# Antibody Fv designs against Alba

The target was the DNA/RNA-binding protein Alba from *Methanoculleus marisnigri*.

Target sequence: MIKDNTVFVGNKPVMNYVLAVVTQFNNGAEEVAIKARGKAISRAVDTAEIALNRFLANVDKKEIFTSTEMIDTDTGKTNVSSIEIVLTHAK

Starting Fv (heavy chain H: and light chain L:, each numbered sequentially): VH: EVQLVQSGAEVKKPGASVKVSCKASGYTFTSYDMHWVRQAPGQGLEWIGGIDPKDGKTVYRRKFQGRVTMTADTSTSTVYMELSSLRSEDTAVYYCARDIDWRGLDVWGQGTLVTVSS VL: DVQVTQSPSSLSASVGDRVTITCRSSQSDLLFLLLSNLSWYLHKPGKAPQLLIYEDDLRASGVPDRFSGSGSGTDFTLTISSLQPEDFATYYCMQTFSSRYTFGQGTKVEIK

Predicted starting complex, target first:
């Protein structure tokens, strides 16, 4: 699976995403990516931090990437922020 | 305005290949996955596969593995789907559709009729 | 292998009726229950499908409020509170999990 070990954060409760991240590492993933856009970015950061601080002892690398993306809307073009947080298993 | 514009109808013989294009506009092309869905006459919608245009990684429905190839050209904001070893049951309208982060297919192309006949 | 079953396969209704369509997924593993998303589409012959509901219960832009989605996990429902003439179409649910997509078989809503 080319996109295996990716968690797209949307409107679900934050613990769904946290438990999904933890479950992927418990299933043997070496890294997990957490992605979100717009208002969901705060929940993505919460997902990463809760997973790291409460559930994952052996993950010590966190890389954060941000970008701006343009979309058309009913009222014209607008920008939306996006984030990708990559958590990597410590050896 | 977000738009997906597909190439025109195709008529092919069994055993040939077809390559359908889907040109995107109105958004950041590399930020959203693109998927292909088809509908054969009298049938429901069927997902074929998807591509991440940022890095070219693909996922295909198992039924199509080995016969389908999806590619993306970021310089033209265009995705392609090539289906080989065509059979009569591949006769269908083929749609490209933009994915909103695995949450749904929000923008669809107009469809491309591919007819496979002897 | 996610299997997605819609019910009913077809129905006949009058303008103004309340219509309910259900969608059930066969998958029950933990990641699926935590992460999967269900969306609903309207499809008319000769037109591209139209997204109605995404992420289980969120209405897509421009979709009238008579359309609503509900459910979680493996069982989902699309409700049309008061059917309009333009709503006679085939409706599909689509389950999204792990970069893979599975459509239900469709529900044809026909005029009585």

All structures and binding effects were predicted by computation, and none was measured experimentally.

## Design 1: H:K57→E + L:S98→R

H:K57→E + L:S98→R ranked level with the starting Fv, which remained the incumbent. In CDR-H2, the glutamate rested against target I2, which the lysine had only grazed. In CDR-L3, the arginine just reached target D4, where serine had lacked a steady partner. Elsewhere, H:W102 gained a hydrogen bond to the target M1 backbone, while L:N37 lost its bond to target K12.

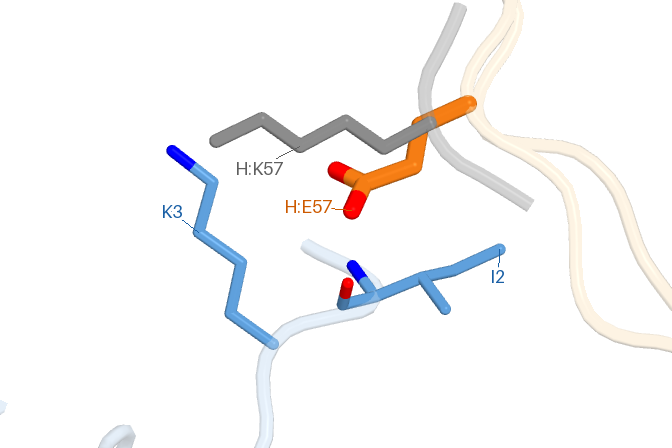
H:K57→E beside target I2 and K3, with the old side chain gray, the new one orange and target residues blue. Here and below, any dashes link polar atoms that lie close in one sampled model; the discussion ignores those that don't recur across predictions.

## Design 2: H:K57→E + H:W102→G + H:R103→M + L:D29→S

H:K57→E + H:W102→G + H:R103→M + L:D29→S ranked slightly higher and became the incumbent. In CDR-H3, removing the tryptophan ended its contact with target F8, but methionine, replacing an unengaged arginine, settled against that ring. Position H:57 stayed at the interface's fringe, and L:29 stayed clear of it. No individual swap could be credited.

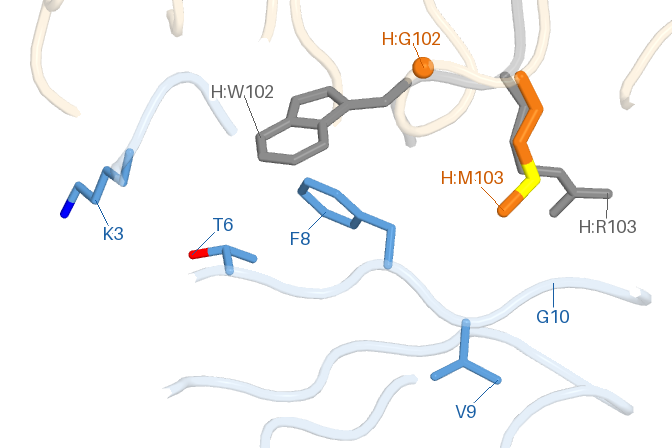
H:W102→G + H:R103→M near target F8, V9 and G10.

## Design 3: H:Y32→E + H:D33→F + L:L31→F + L:N37→E

The predicted effect of H:Y32→E + H:D33→F + L:L31→F + L:N37→E was strongly negative. In CDR-H1, H:Y32 had lain against target R37 and E69, and H:D33 had hydrogen-bonded to the target M1 backbone. In CDR-L1, L:L31 had covered the target helix at A20, T23 and Q24, and L:N37 had bonded to target K12. The new complex could not be modelled reliably, so the damage could not be traced.

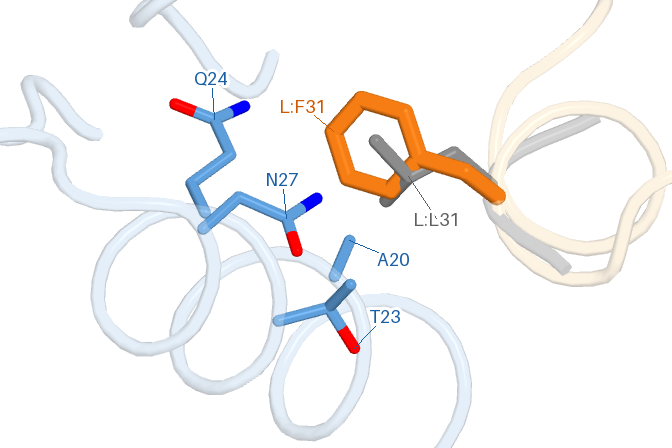
L:L31→F beside target A20, T23, Q24 and N27.

## Design 4: H:E57→K + H:M103→R

Reverting with H:E57→K + H:M103→R made little difference, and the incumbent stayed. Lysine, like glutamate, only skimmed target I2. Arginine gave up methionine's contact with target F8 and brushed G10 and N11. Neither H:E57 nor H:M103 therefore seemed essential to the small gain in design 2.

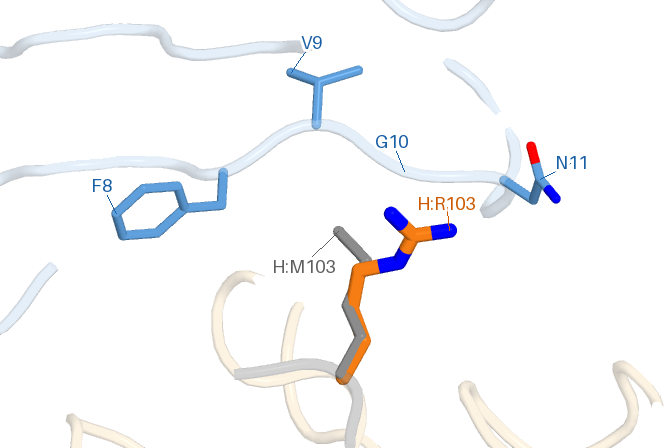
H:M103→R near target F8, V9, G10 and N11.

## Design 5: H:D52→N

H:D52→N was predicted to bind about as well as the incumbent and was not kept. The CDR-H2 aspartate had grazed target I2, whereas asparagine leaned on target M1. The negative charge here appeared dispensable.

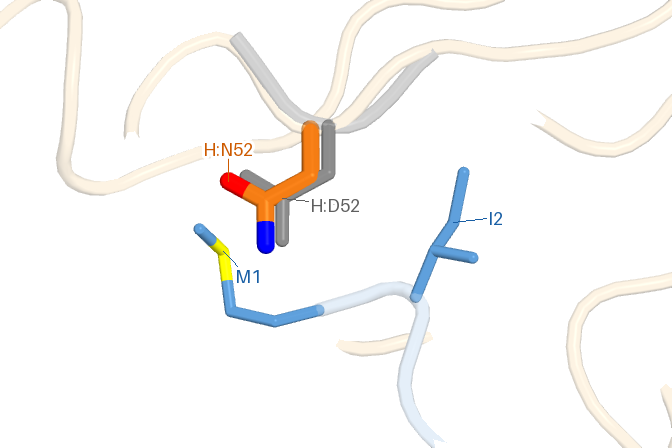
H:D52→N beside target M1 and I2.

## Design 6: H:D52→I + H:T58→L + H:V59→L + H:D101→Y

H:D52→I + H:T58→L + H:V59→L + H:D101→Y ranked lower. The CDR-H2 swaps placed hydrophobic side chains around target M1 and I2. In CDR-H3, tyrosine contacted target F8, A36 and R37 and hydrogen-bonded to E69, but the aspartate's salt bridge to R37 was gone. That loss was a plausible cause, though this design did not isolate it.

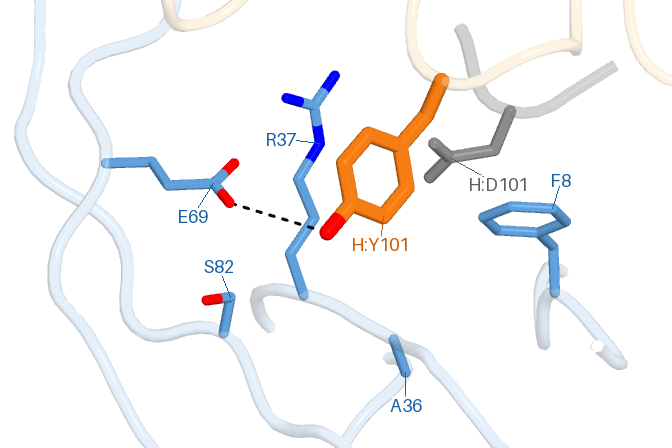
H:D101→Y among target F8, A36, R37 and E69.

## Design 7: H:M103→R

On its own, H:M103→R had an essentially neutral predicted effect, so methionine was retained. Arginine sat against target G10 instead of F8. As in design 4, the position seemed to accept either long, flexible side chain.

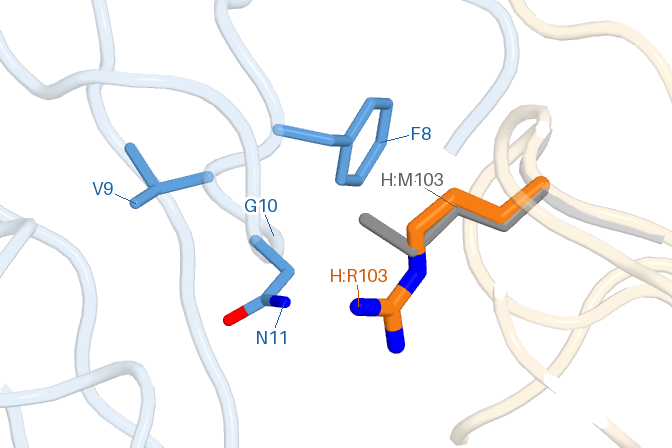
H:M103→R alongside target F8, V9, G10 and N11.

## Design 8: L:S98→R

With L:S98→R, the Fv was predicted to bind slightly better and became the incumbent. Serine had made no lasting contact, while the longer arginine lightly touched target D4, N5 and Q24. Attraction to the acidic D4 may have helped. However, L:L34 lost a backbone hydrogen bond to target N16, and design 1 had included this swap without a gain, suggesting a small, context-dependent benefit.

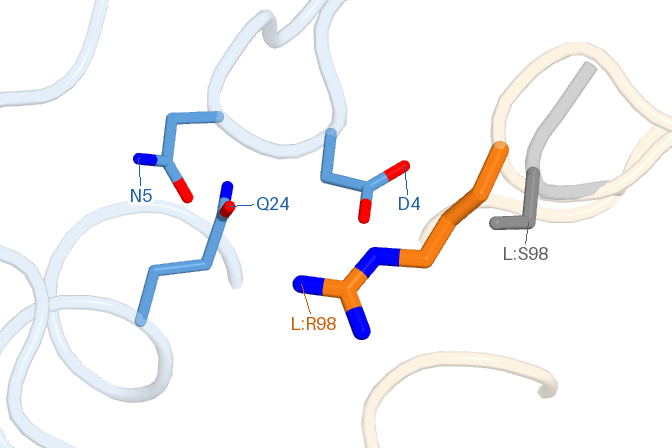
L:S98→R near target D4, N5 and Q24.

## Design 9: H:D101→M

H:D101→M was predicted to bind worse. Methionine kept contact with target F8 and R37 and extended to K35 and A36, but could not form the salt bridge. Hydrogen bonds from H:S31 to target R37, and from L:S36 and L:N37 to target K12, also disappeared. Broader packing apparently did not make up for the charge pair.

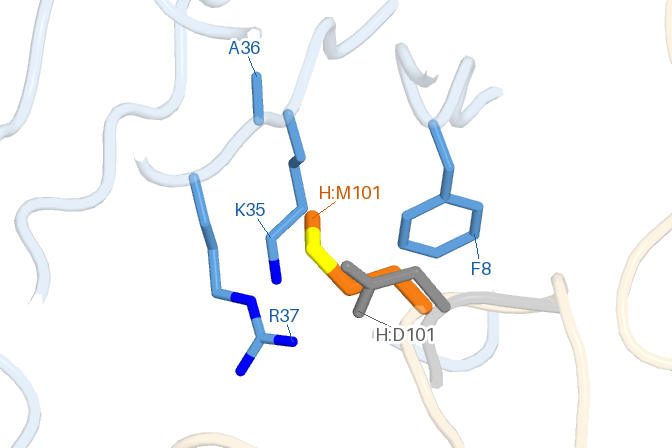
H:D101→M among target F8, K35, A36 and R37.

## Design 10: H:G26→Y + H:D33→F + H:D101→N + L:L34→Q

H:G26→Y + H:D33→F + H:D101→N + L:L34→Q ranked far lower and yielded no trustworthy binding geometry. H:G26 had bonded backbone to backbone with target D72, H:D33 had held target M1, and H:D101 had paired with target R37. L:L34 had nestled against the target helix at N16, L19 and A20. Added bulk, lost charge or a polar group on that largely nonpolar patch could each have contributed.

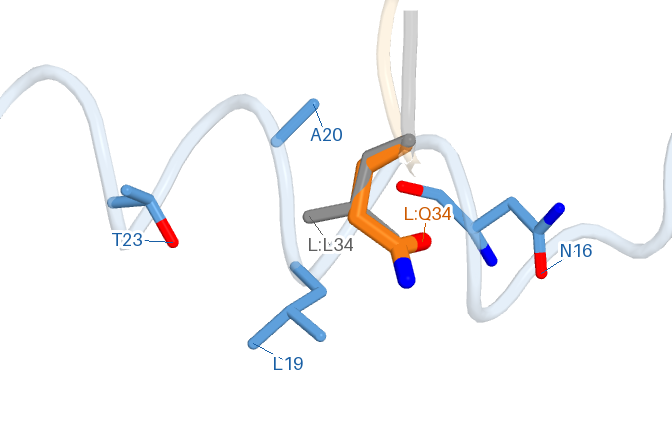
L:L34→Q beside target N16, L19, A20 and T23.

## Design 11: L:T96→S + L:Y101→Q

The predicted effect of L:T96→S + L:Y101→Q was positive, making this the new incumbent. Neither CDR-L3 position steadily touched the target before or after. Elsewhere, H:E1 gained a backbone hydrogen bond to target D72, and H:V2 met target I71. The smaller residues may have changed how the Fv sat, but their own contacts did not explain the gain.

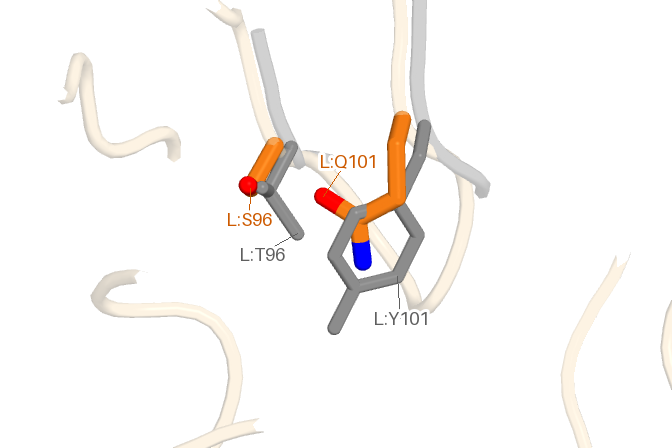
L:T96→S + L:Y101→Q, with no target residue near enough to draw.

## Design 12: L:R98→S

The reversion L:R98→S ranked alongside the incumbent, which kept its arginine. That residue had by now settled against target D4 and hydrogen-bonded to its backbone, whereas serine only brushed D4. The closer contact seemed to be worth little in this background.

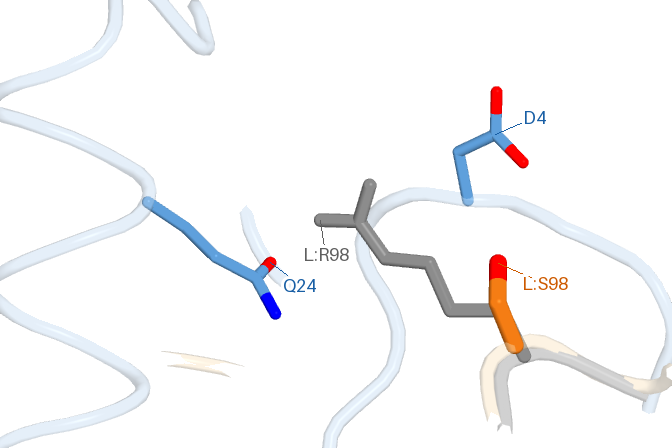
L:R98→S near target D4 and Q24.

## Design 13: H:D55→Q + H:D101→Y

Predicted binding was far worse with H:D55→Q + H:D101→Y. In CDR-H2, glutamine just reached target K3, where aspartate had been unengaged. Tyrosine spread over target M1, F8, K35, A36 and R37, again without the salt bridge. H:G26 also lost its backbone bond to target D72, and H:E1 came near that like charge. Design 9 made the loss of H:D101 the likelier cause.

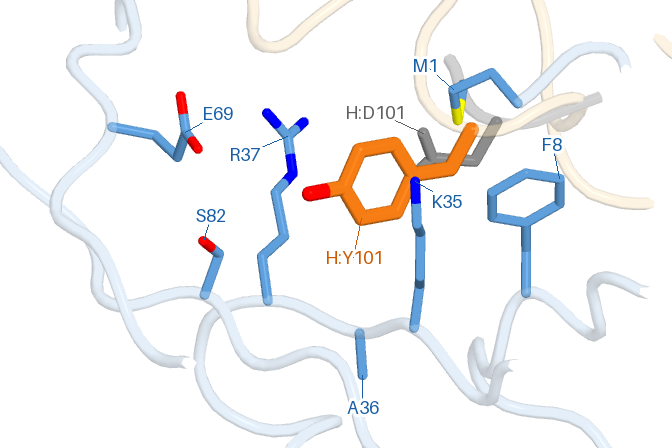
H:D101→Y among target M1, F8, K35, A36 and R37.

## Design 14: H:D33→V + L:S99→T

H:D33→V + L:S99→T left the ranking about unchanged and was not adopted. Both original residues had hydrogen-bonded to the target M1 backbone. Valine only skimmed target M1 and I2, while threonine preserved the CDR-L3 contact with I2. A new bond from H:D52 to the target M1 backbone may have compensated.

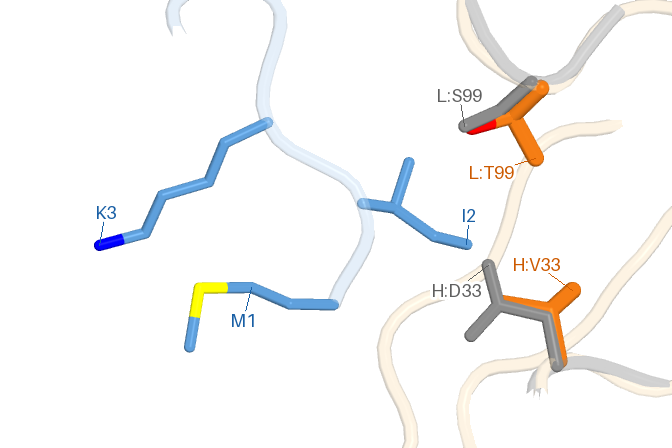
H:D33→V + L:S99→T beside target M1, I2 and K3.

## Design 15: H:Y27→I + H:V59→L

H:Y27→I + H:V59→L had a slightly negative predicted effect. The CDR-H1 tyrosine had rested on target I71, but isoleucine merely grazed target M70, and the backbone bond between H:G26 and target D72 was lost. Leucine maintained valine's contact with target I2. The contacts pointed toward the missing ring, although the swaps were not separated.

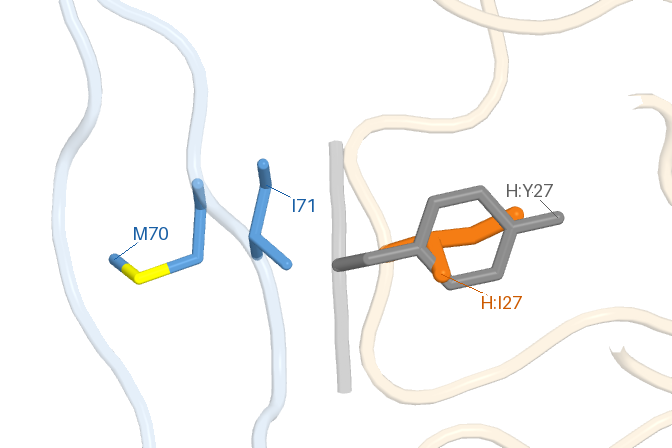
H:Y27→I beside target M70 and I71.

## Design 16: H:D101→S

H:D101→S ranked lower than the incumbent. Serine still touched target F8 and hydrogen-bonded to target R37 in place of the salt bridge. Since even a small polar residue fell short, bulk alone seemed unlikely to explain the losses at this position.

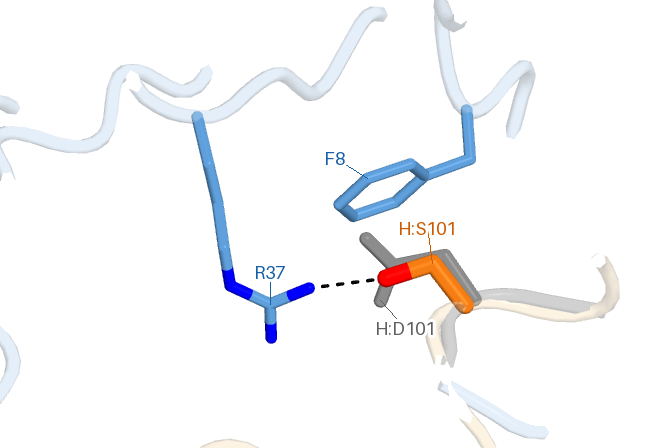
H:D101→S beside target F8 and R37.

## Design 17: H:D101→F

H:D101→F was predicted to bind far worse. Phenylalanine lay against target F8 and R37 but offered no countercharge, and a new hydrogen bond from H:Y32 to target R37 did not rescue the design. A rigid ring may have added a steric cost to the loss of the salt bridge.

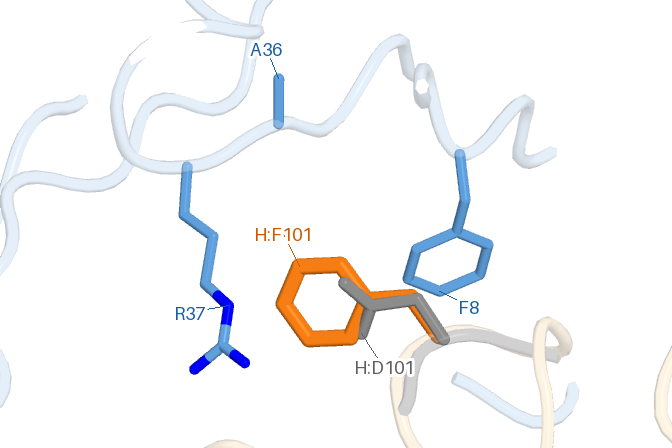
H:D101→F among target F8, A36 and R37.

## The final Fv

Design 11 was the best overall, ranking far higher than the start with a confidently predicted interface. It carried H:K57→E + H:W102→G + H:R103→M + L:D29→S + L:T96→S + L:S98→R + L:Y101→Q.

Final sequence: VH: EVQLVQSGAEVKKPGASVKVSCKASGYTFTSYDMHWVRQAPGQGLEWIGGIDPKDGETVYRRKFQGRVTMTADTSTSTVYMELSSLRSEDTAVYYCARDIDGMGLDVWGQGTLVTVSS VL: DVQVTQSPSSLSASVGDRVTITCRSSQSSLLFLLLSNLSWYLHKPGKAPQLLIYEDDLRASGVPDRFSGSGSGTDFTLTISSLQPEDFATYYCMQSFRSRQTFGQGTKVEIK

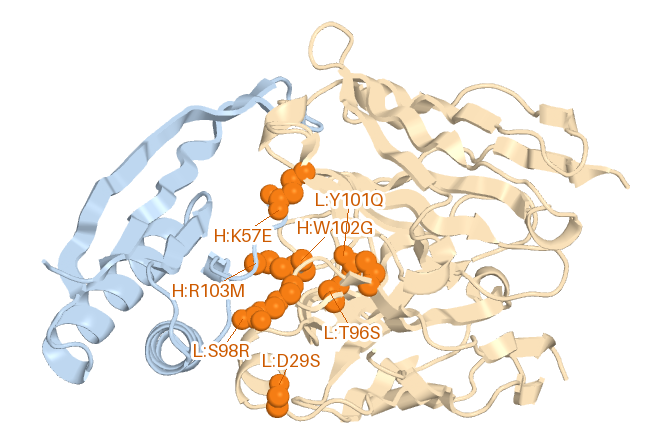
The final complex, with Alba pale blue, the Fv pale orange and side chains that differ from the start as orange spheres.

## What the predictions favored against Alba

The clearest preference was for aspartate at H:101, beside target F8 and paired with target R37. Methionine and serine ranked lower, phenylalanine far lower, and every combination that removed the aspartate also lost ground.

The favored models placed CDR-L1 leucines, notably L:L31 and L:L34, on the target helix around A20. Polar and acidic L:N37, L:E55 and L:D56 engaged target N11 and K12. In CDR-H1, H:G26, H:T28 and H:S31 hydrogen-bonded along the target strand from E69 to D72, with aromatic H:Y27 and H:Y32 against target I71 and R37. These positions were changed only in groups or not at all, so their individual requirements remained inferences.

There was more latitude at H:52, H:57, H:103 and L:98, and the smaller pair L:S96 and L:Q101 was favored despite making no steady target contact. The predictions argued against changing several contacting CDR-H1 and CDR-L1 residues together, and above all against trading the salt bridge to target R37 for a larger, uncharged contact surface.